Mutating a minibinder against an SseB-domain protein

The target was an SseB protein N-terminal domain-containing protein from Amycolatopsis, possibly represented here by a single domain.

Target sequence: MSECVSEVPGAVPTDPVDAVLRLLADGRAEPRDLLEVLPGVVFGIAVDASGTAIVEPSPDGLPTVLVTTAPGHRERVDVPGWLDARLADLAAALPSDGVDVLLNPGGSTSRRVSAQSVRQAWLDAGTE

Starting minibinder, 64 residues: MRSNEVPLPDKSFFRRFSEEFDLVEERREGNRRIYRFRRGRFYAELIEDEEEDRLYYRLRIEPQ

Structure prediction before any mutation:
């Protein structure tokens, strides 16, 4: 019984989203599994000193908001501040498309998700 | 490269934002026109730069 256990040393997930991101990196989860866990965390949105979200361009040229799924991921991102947001806040702030979210920037399992996926996760959570 | 604003691919994003969000402020700053849309605690700002003929995006979370 073996295991190929794809764990990073010290790798206890910080939260349900981090747990799924690790499974996605290992090819052991589907992108839709991520949507099911997004309601389960309080996100940290990276902001500058004036309270404006810090964004970076994606290769597609779309703005990408930097977001962490737990405080423990914040030290990998050198930014002035963080503001807490739940899924509903995040979904409300984004258009239906044209803006992405980068989860846990600087981490080995960092993953970009579309605004549409964030909105879908919020809608799905409301109809359970 | 991180910043607090990034260019959008084209100007059709203005119509998309106008369809999804309420425009609550429009102001001019030099060669830029700034359109502020509110949704919940957040403000999405579209910045039309008339000299570059380009639209930029930034997200603000409750102004100071």
């Amino acid at each position: 019984m073996s295991e190929c256990v794809s764990e990073v040393p010290g790798a206890v997930p910080t939260d349900p989203v981090d747990a799924v991101l690790r499974l996605l990196a290992d090819g052991r989860a589907e992108p839709r599994d991520l949507l099911e866990v997004l309601p389960g965390v309080v996100f940290g949105i990276a902001v500058d000193a004036s309270g404006t979200a810090i964004v970076e361009p994606s290769p597609d040229g779309l703005p990408t908001v930097l977001v962490t799924t737990a405080p423990g991921h914040r030290e990998r991102v050198d930014v002035p501040g963080w503001l807490d947001a739940r899924l509903a806040d995040l979904a409300a702030a984004l258009p239906s498309d044209g803006v992405d979210v980068l989860l846990n920037p600087g981490g080995s399992t960092s993953r970009r998700v579309s605004a549409q996926s964030v909105r879908q996760a919020w809608l799905d959570a409301g109809t359970e | 490269m991180r910043s607090n604003e990034v260019p959008l691919p084209d100007k059709s994003f203005f119509r998309r934002f106008s369809e999804e969000f309420d425009l609550v402020e429009e102001r001019r700053e030099g060669n830029r026109r700034i359109y502020r849309f509110r949704r919940g605690r957040f403000y999405a700002e579209l910045i039309e730069d008339e000299e570059e003929d380009r639209l930029y995006y930034r997200l603000r979370i409750e102004p100071q």

The site on the target comprised strands and loops between I45 and V65, a strand at L83 to A85, a helical stretch from D89 to A93, and the loop from L94 to V99. All structures and outcomes were computed, and none was checked by experiment. Each candidate was made from the best design so far, called the template, and compared with it. The first template was the starting design, which could not be placed reliably on the target.

The predicted consequence of N4S+L59T was weakened binding. The mutations shortened a polar side chain in the binder's N-terminal loop and made a hydrophobic position on its fourth strand smaller and more polar. Neither candidate nor template had a dependable pose, so no contact could be blamed.

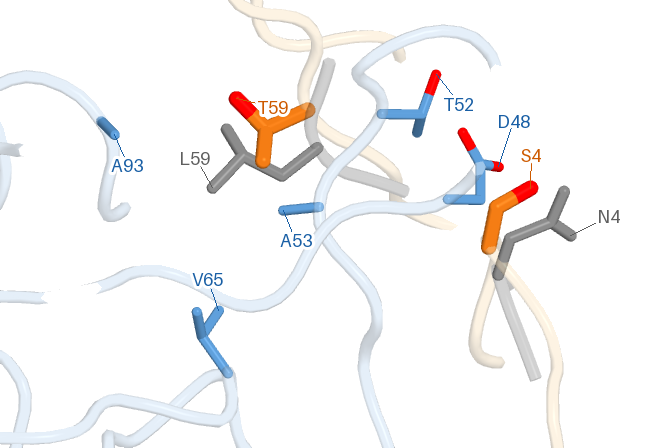
L59T and N4S are shown with target D48, T52, A53, V65 and A93, with old side chains in gray, new ones in orange and target residues in blue. The close-ups each come from a single predicted structure, whose polar contacts are dashed; a bond that most other predictions lack is treated as absent in the text.

L8Y+L59S was modelled as a probable impairment. Two binder leucines were replaced, one in the loop by an aromatic ring and one on the fourth strand by a small polar serine. Losing aliphatic surface may have mattered, but the placement remained uncertain.

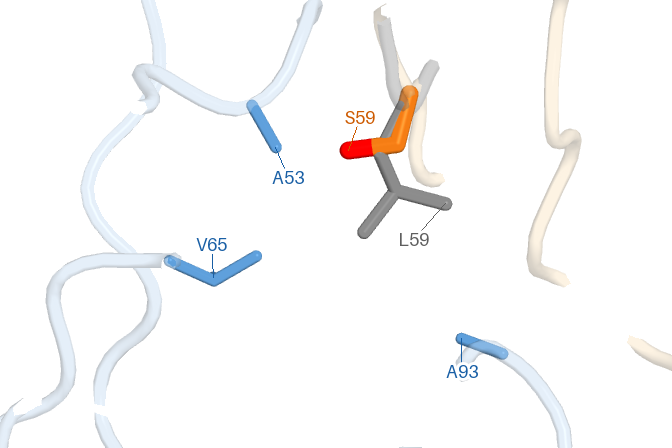
L59S is shown with target A53, V65 and A93.

The M1P change seemed to do nothing for predicted binding. Exchanging the binder's flexible first residue for a rigid proline left the pose unresolved, and the mutation was not kept.

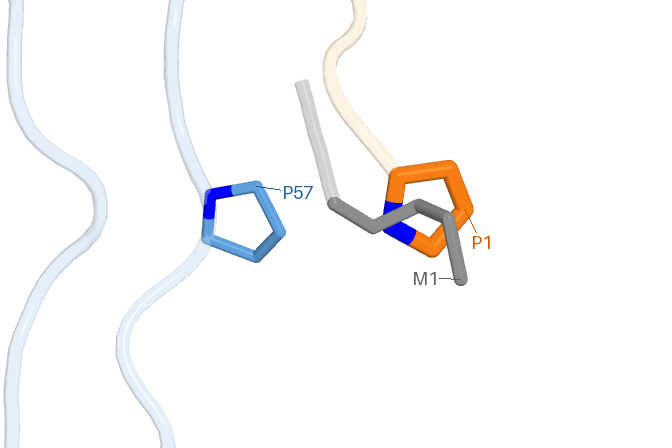
M1P is shown with target P57.

Upon S3L+E20L, the complex was predicted to form about as readily. Added hydrophobic surface on the binder's loop and helix did not settle it on the target, and the template stayed unchanged.

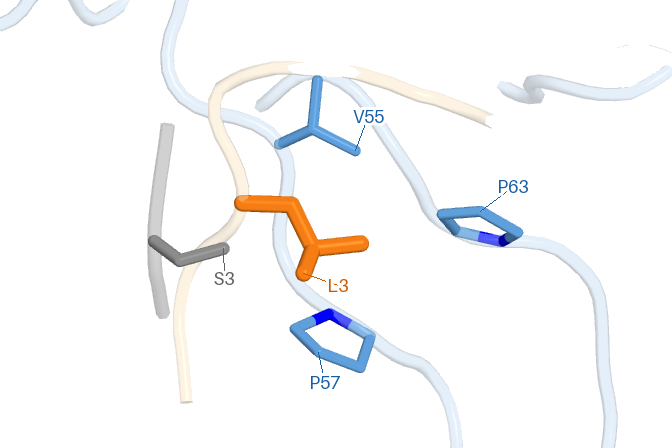
S3L is shown with target V55, P57 and P63.

The computed consequence of N4D+R16L was weaker binding. Both mutations made the binder more negative, adding an acid to the loop and removing a base from the helix. There was still no trustworthy pose to show whether charge was the cause.

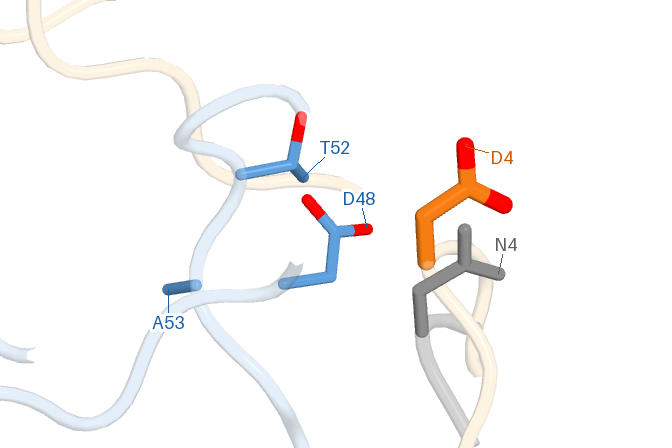
N4D is shown with target D48, T52 and A53.

V6M+E20W was a probable impairment in the model. A branched valine in the binder's loop became a longer methionine, and an acid on its helix became a bulky tryptophan. The contacts were too uncertain to explain the decline.

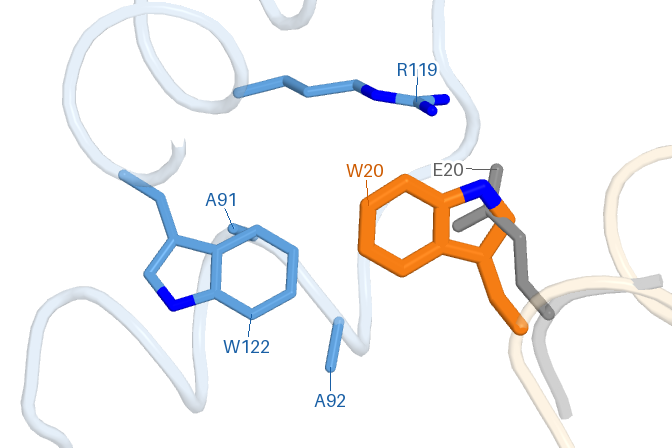
E20W is shown with target A91, A92, R119 and W122, with the old binder laid onto the new pose.

The S3P+F13M change seemed to help predicted binding, and this candidate became the template. The binder now had a definite pose, in which M13 on its helix lay against target G98, while P3 made no lasting contact. A flexible methionine may fit well over a glycine, where the backbone is exposed, and proline may have stiffened the binder's loop. Either mutation could have been responsible.

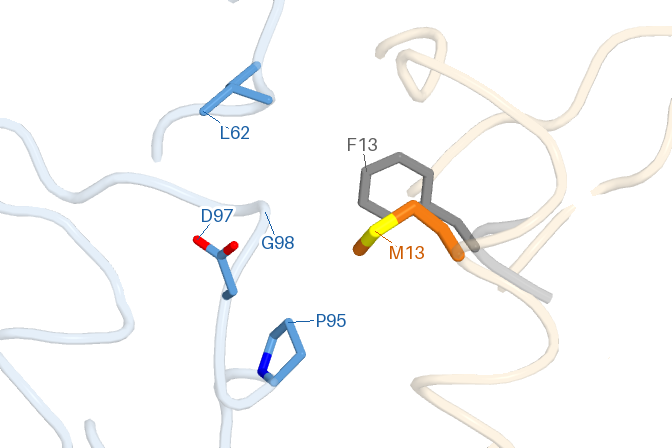
F13M is shown with target L62, P95, D97 and G98.

Upon Y57F+I61V, the complex was expected to form less readily. On the template's fourth strand, Y57 had rested against target V55, P63 and V99, and I61 against target L83. Removing just a hydroxyl from one and a carbon from the other left no reliable pose, suggesting that this strand needed a close fit to the hydrophobic surface.

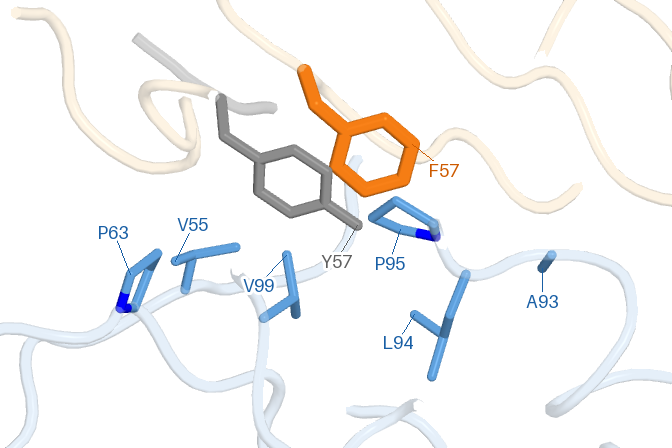
Y57F is shown with target V55, P63, A93, L94, P95 and V99.

The predicted consequence of R54V was strengthened binding, and the mutation joined the template. Neither side chain at this position on the binder's fourth strand touched the target consistently, so contacts did not explain the gain. Valine favors strand geometry and may have steadied the binder's own fold.

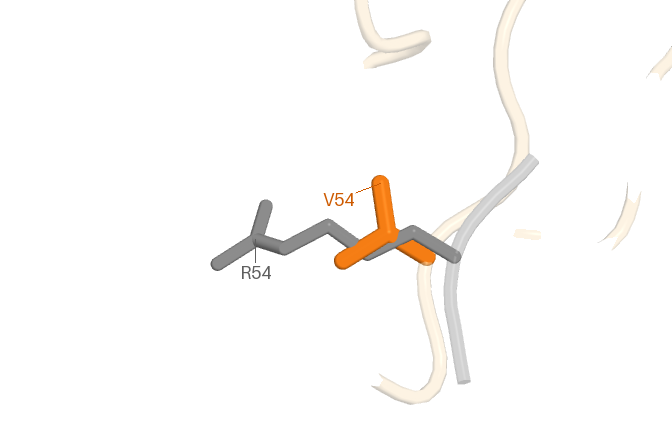
R54V is shown with no target residue close enough to be drawn.

L8F was computed to be a probable wash and was not kept. The leucine in the binder's loop had touched target P63, and the larger phenylalanine reached V99 as well. Binder M13 and L59 gained contacts with target P95 and V65, respectively, while binder F42 lost target A92. Extra packing did not by itself make a better design.

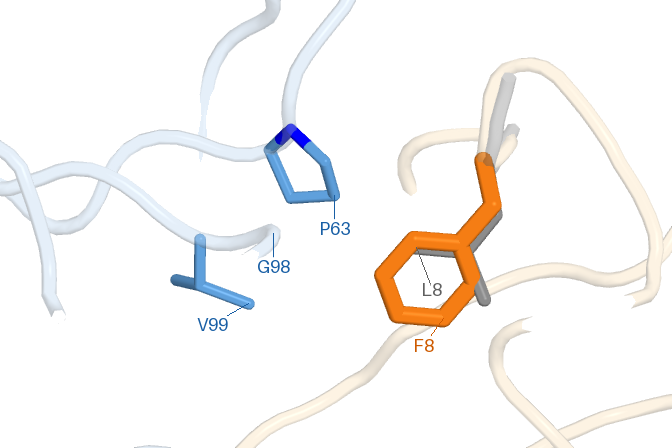
L8F is shown with target P63, G98 and V99.

The N4Y+M13R change seemed to hurt predicted binding badly. Binder N4 had hydrogen-bonded to target D48 and leaned on I54, while binder M13 had covered target G98. The candidate could no longer be placed with confidence. Tyrosine may have been too large for the asparagine's place, or arginine too polar for the methionine's.

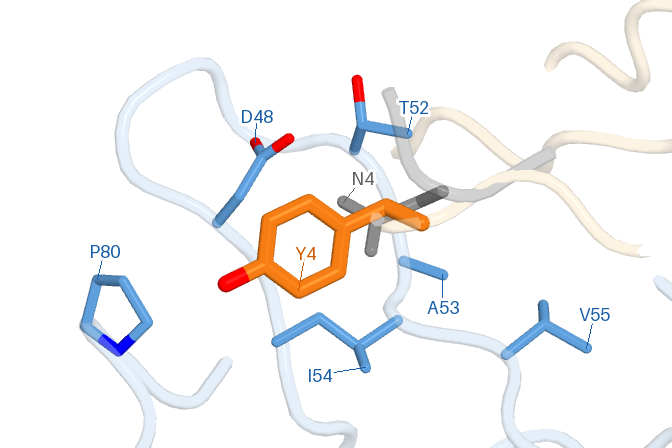
N4Y is shown with target D48, T52, A53, I54, V55 and P80.

Upon R39V, the complex was predicted to form far less readily. R39, on the binder's second strand, had hydrogen-bonded to the backbone of target A92 and L94, despite the like charge of target R119 nearby. Valine could only rest against target A92 and A93. The pose shifted, with binder V6 leaving target E56 and P57 for V99, and binder L8 leaving target P63 for P95. Backbone carbonyls at the end of a helix often lack partners, so the arginine probably anchored the binder by satisfying them.

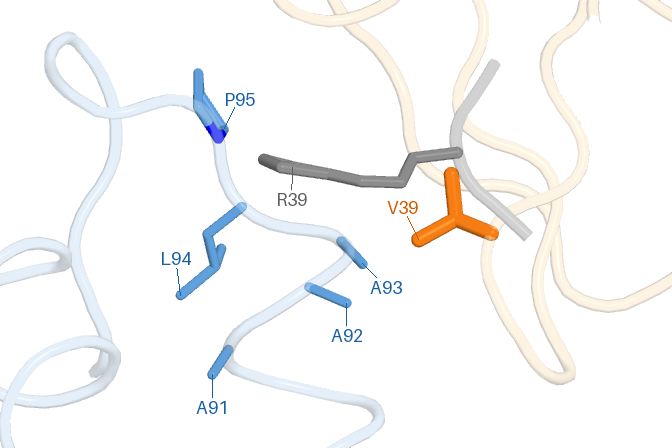
R39V is shown with target A91, A92, A93, L94 and P95.

The modelled consequence of E19R+F42Y was stronger binding, and both mutations were carried forward. On the binder's third strand, tyrosine covered target D89, A92 and A93 as phenylalanine had, while helix position 19 made no steady contact either way. Binder R41 actually lost its hydrogen bond to the backbone of target D84 and its salt bridge with D89. The contacts therefore did not explain the gain, although added positive charge may have suited the acidic site at a distance.

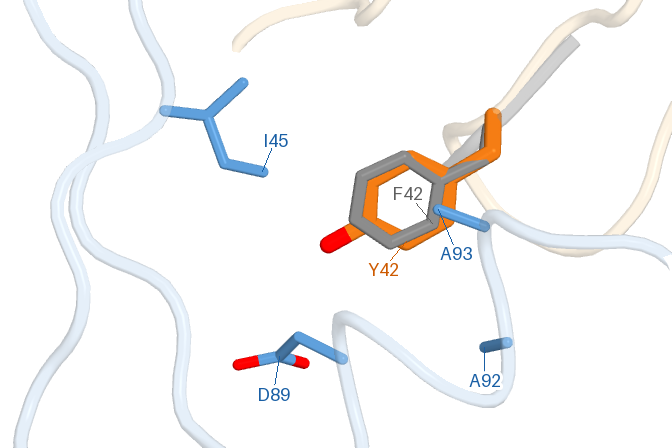
F42Y is shown with target I45, D89, A92 and A93.

Y57F+R58Q was a probable impairment, and a large one in the model. Binder F57 kept the tyrosine's contacts with target P63 and V99 and added V55, while binder Q58 touched target T52 as arginine had. Farther along the strand, L59 gained target A93, but I61 lost its backbone hydrogen bond with target G51, which may have loosened the pairing between the chains. Both candidates containing Y57F had fared worse, though neither tested it alone.

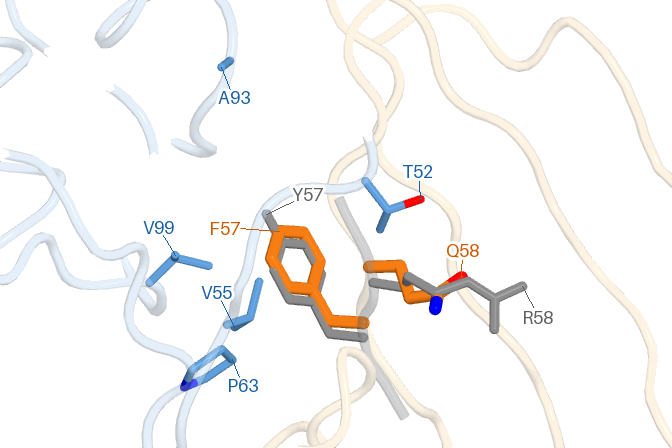
Y57F and R58Q are shown with target T52, V55, P63, A93 and V99.

The M1Q change seemed to hurt predicted binding. Neither residue at the binder's tip held a steady contact, yet the pose moved. Binder V6 left target E56 and P57 for G98, and binder N4 traded packing against target T52 for a hydrogen bond to the V55 backbone. Why the terminal residue should cause this was unclear.

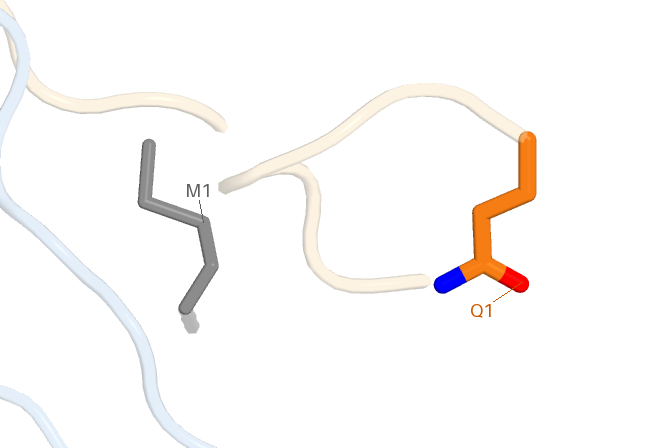
M1Q is shown with the old binder laid onto the new pose and no target residue close enough to be drawn.

Upon R16A+Y42N, the complex was expected to form far less readily. R16 on the binder's helix had lain along target P95 and D97 and hydrogen-bonded to S96, while binder Y42 had covered target D89, A92 and A93. The smaller replacements left no dependable pose. Alanine lacks arginine's reach and asparagine lacks a ring's broad face, so either loss could have mattered.

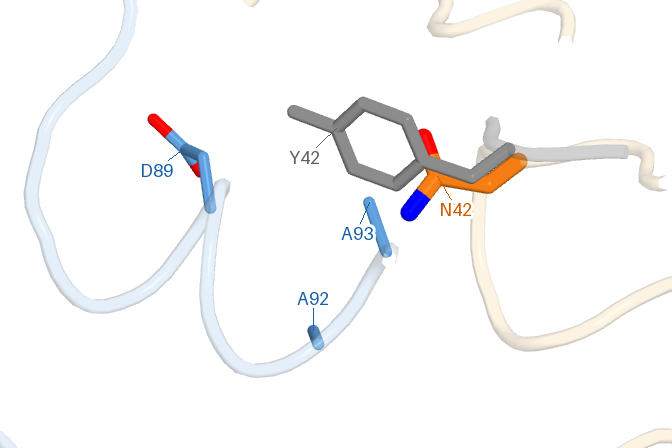
Y42N is shown with target D89, A92 and A93.

The predicted consequence of M1F was greatly weakened binding. The binder's terminal methionine had made no lasting contact, yet with phenylalanine the whole placement became uncertain. The contacts offered no explanation. Proline had been neutral here, but on an earlier template that had no settled pose to lose.

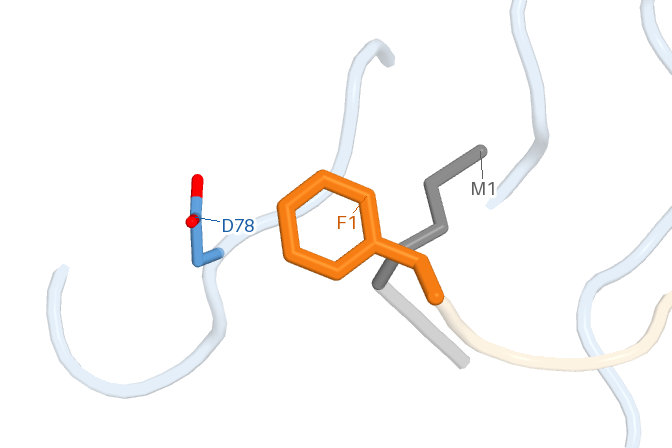
M1F is shown with target D78.

G40E+Y42F was modelled as a probable improvement and became the template. Glycine in this binder loop had made no steady contact, whereas E40 touched target A92, although it sat near the like charge of D89. The restored F42 kept its contacts with target D89, A92 and A93, and binder R41 regained its bonds to target D89 and the D84 backbone. Replacing glycine may have steadied the loop, but R41 had also made those bonds earlier with F42 and G40, so credit could not be assigned.

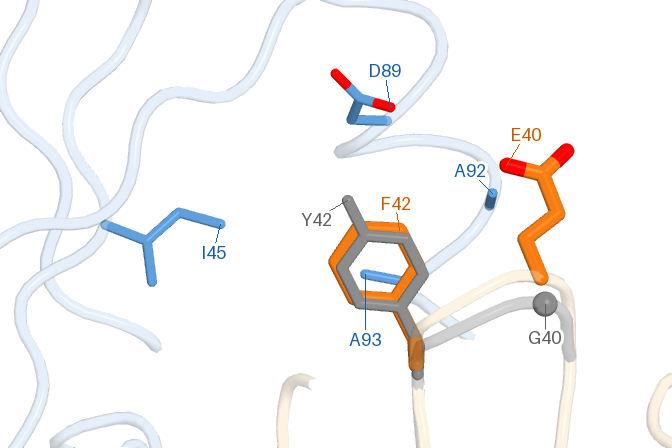
Y42F and G40E are shown with target I45, D89, A92 and A93.

The F17N+I61L change seemed to hurt predicted binding severely. F17 on the binder's helix had rested on target P95, a favorable pairing of an aromatic ring with proline. Binder I61 had nestled against target I45 and L83 while its backbone bonded to G51. No reliable pose remained, perhaps because the ring was lost, because leucine branches differently, or both.

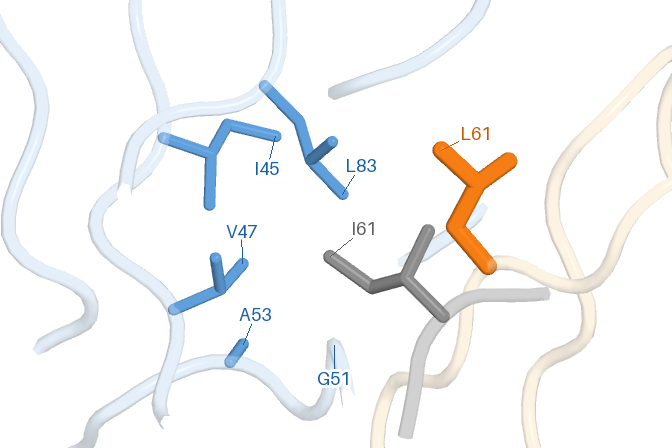
I61L is shown with target I45, V47, G51, A53 and L83.

The best design was the G40E+Y42F candidate, predicted to be far better than the start and to have a well-defined interface. It carried S3P+F13M+E19R+G40E+R54V, with position 42 back at phenylalanine.

Final sequence: MRPNEVPLPDKSMFRRFSREFDLVEERREGNRRIYRFRRERFYAELIEDEEEDVLYYRLRIEPQ

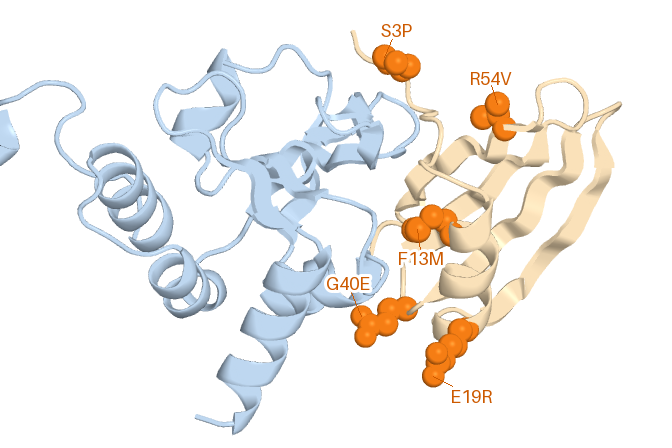
The final complex is shown with the target in pale blue, the binder in pale orange and the side chains that differ from the start as orange spheres.

The predictions favored a binder whose fourth strand paired with the target backbone, L59 with target A53 and I61 with target G51. Large side chains covered the hydrophobic surface alongside, with binder Y57 on target V55, P63 and V99, and binder I61 on target I45 and L83. The binder's N-terminal loop supplied a basic R2 for target E56, a small polar N4 for target D48, and nonpolar V6 and L8 around target P63.

Along the target's L94 to V99 loop, the favored binder offered nonpolar M13, F17 and F21, with R16 and E20 hydrogen-bonding to target S96. At the target helix it offered an aromatic ring at position 42, either phenylalanine or tyrosine, a basic R41 for target D89, and R39 as a long hydrogen-bond donor to the backbone of target A91, A92 and L94.

The predictions argued most directly against valine at binder position 39 and glutamine or phenylalanine at position 1. With less certainty, because the mutations came in pairs, they disfavored replacing binder N4, putting arginine at 13, shrinking 16, 17, 42 or 59, and making even conservative changes at 57, 58 and 61.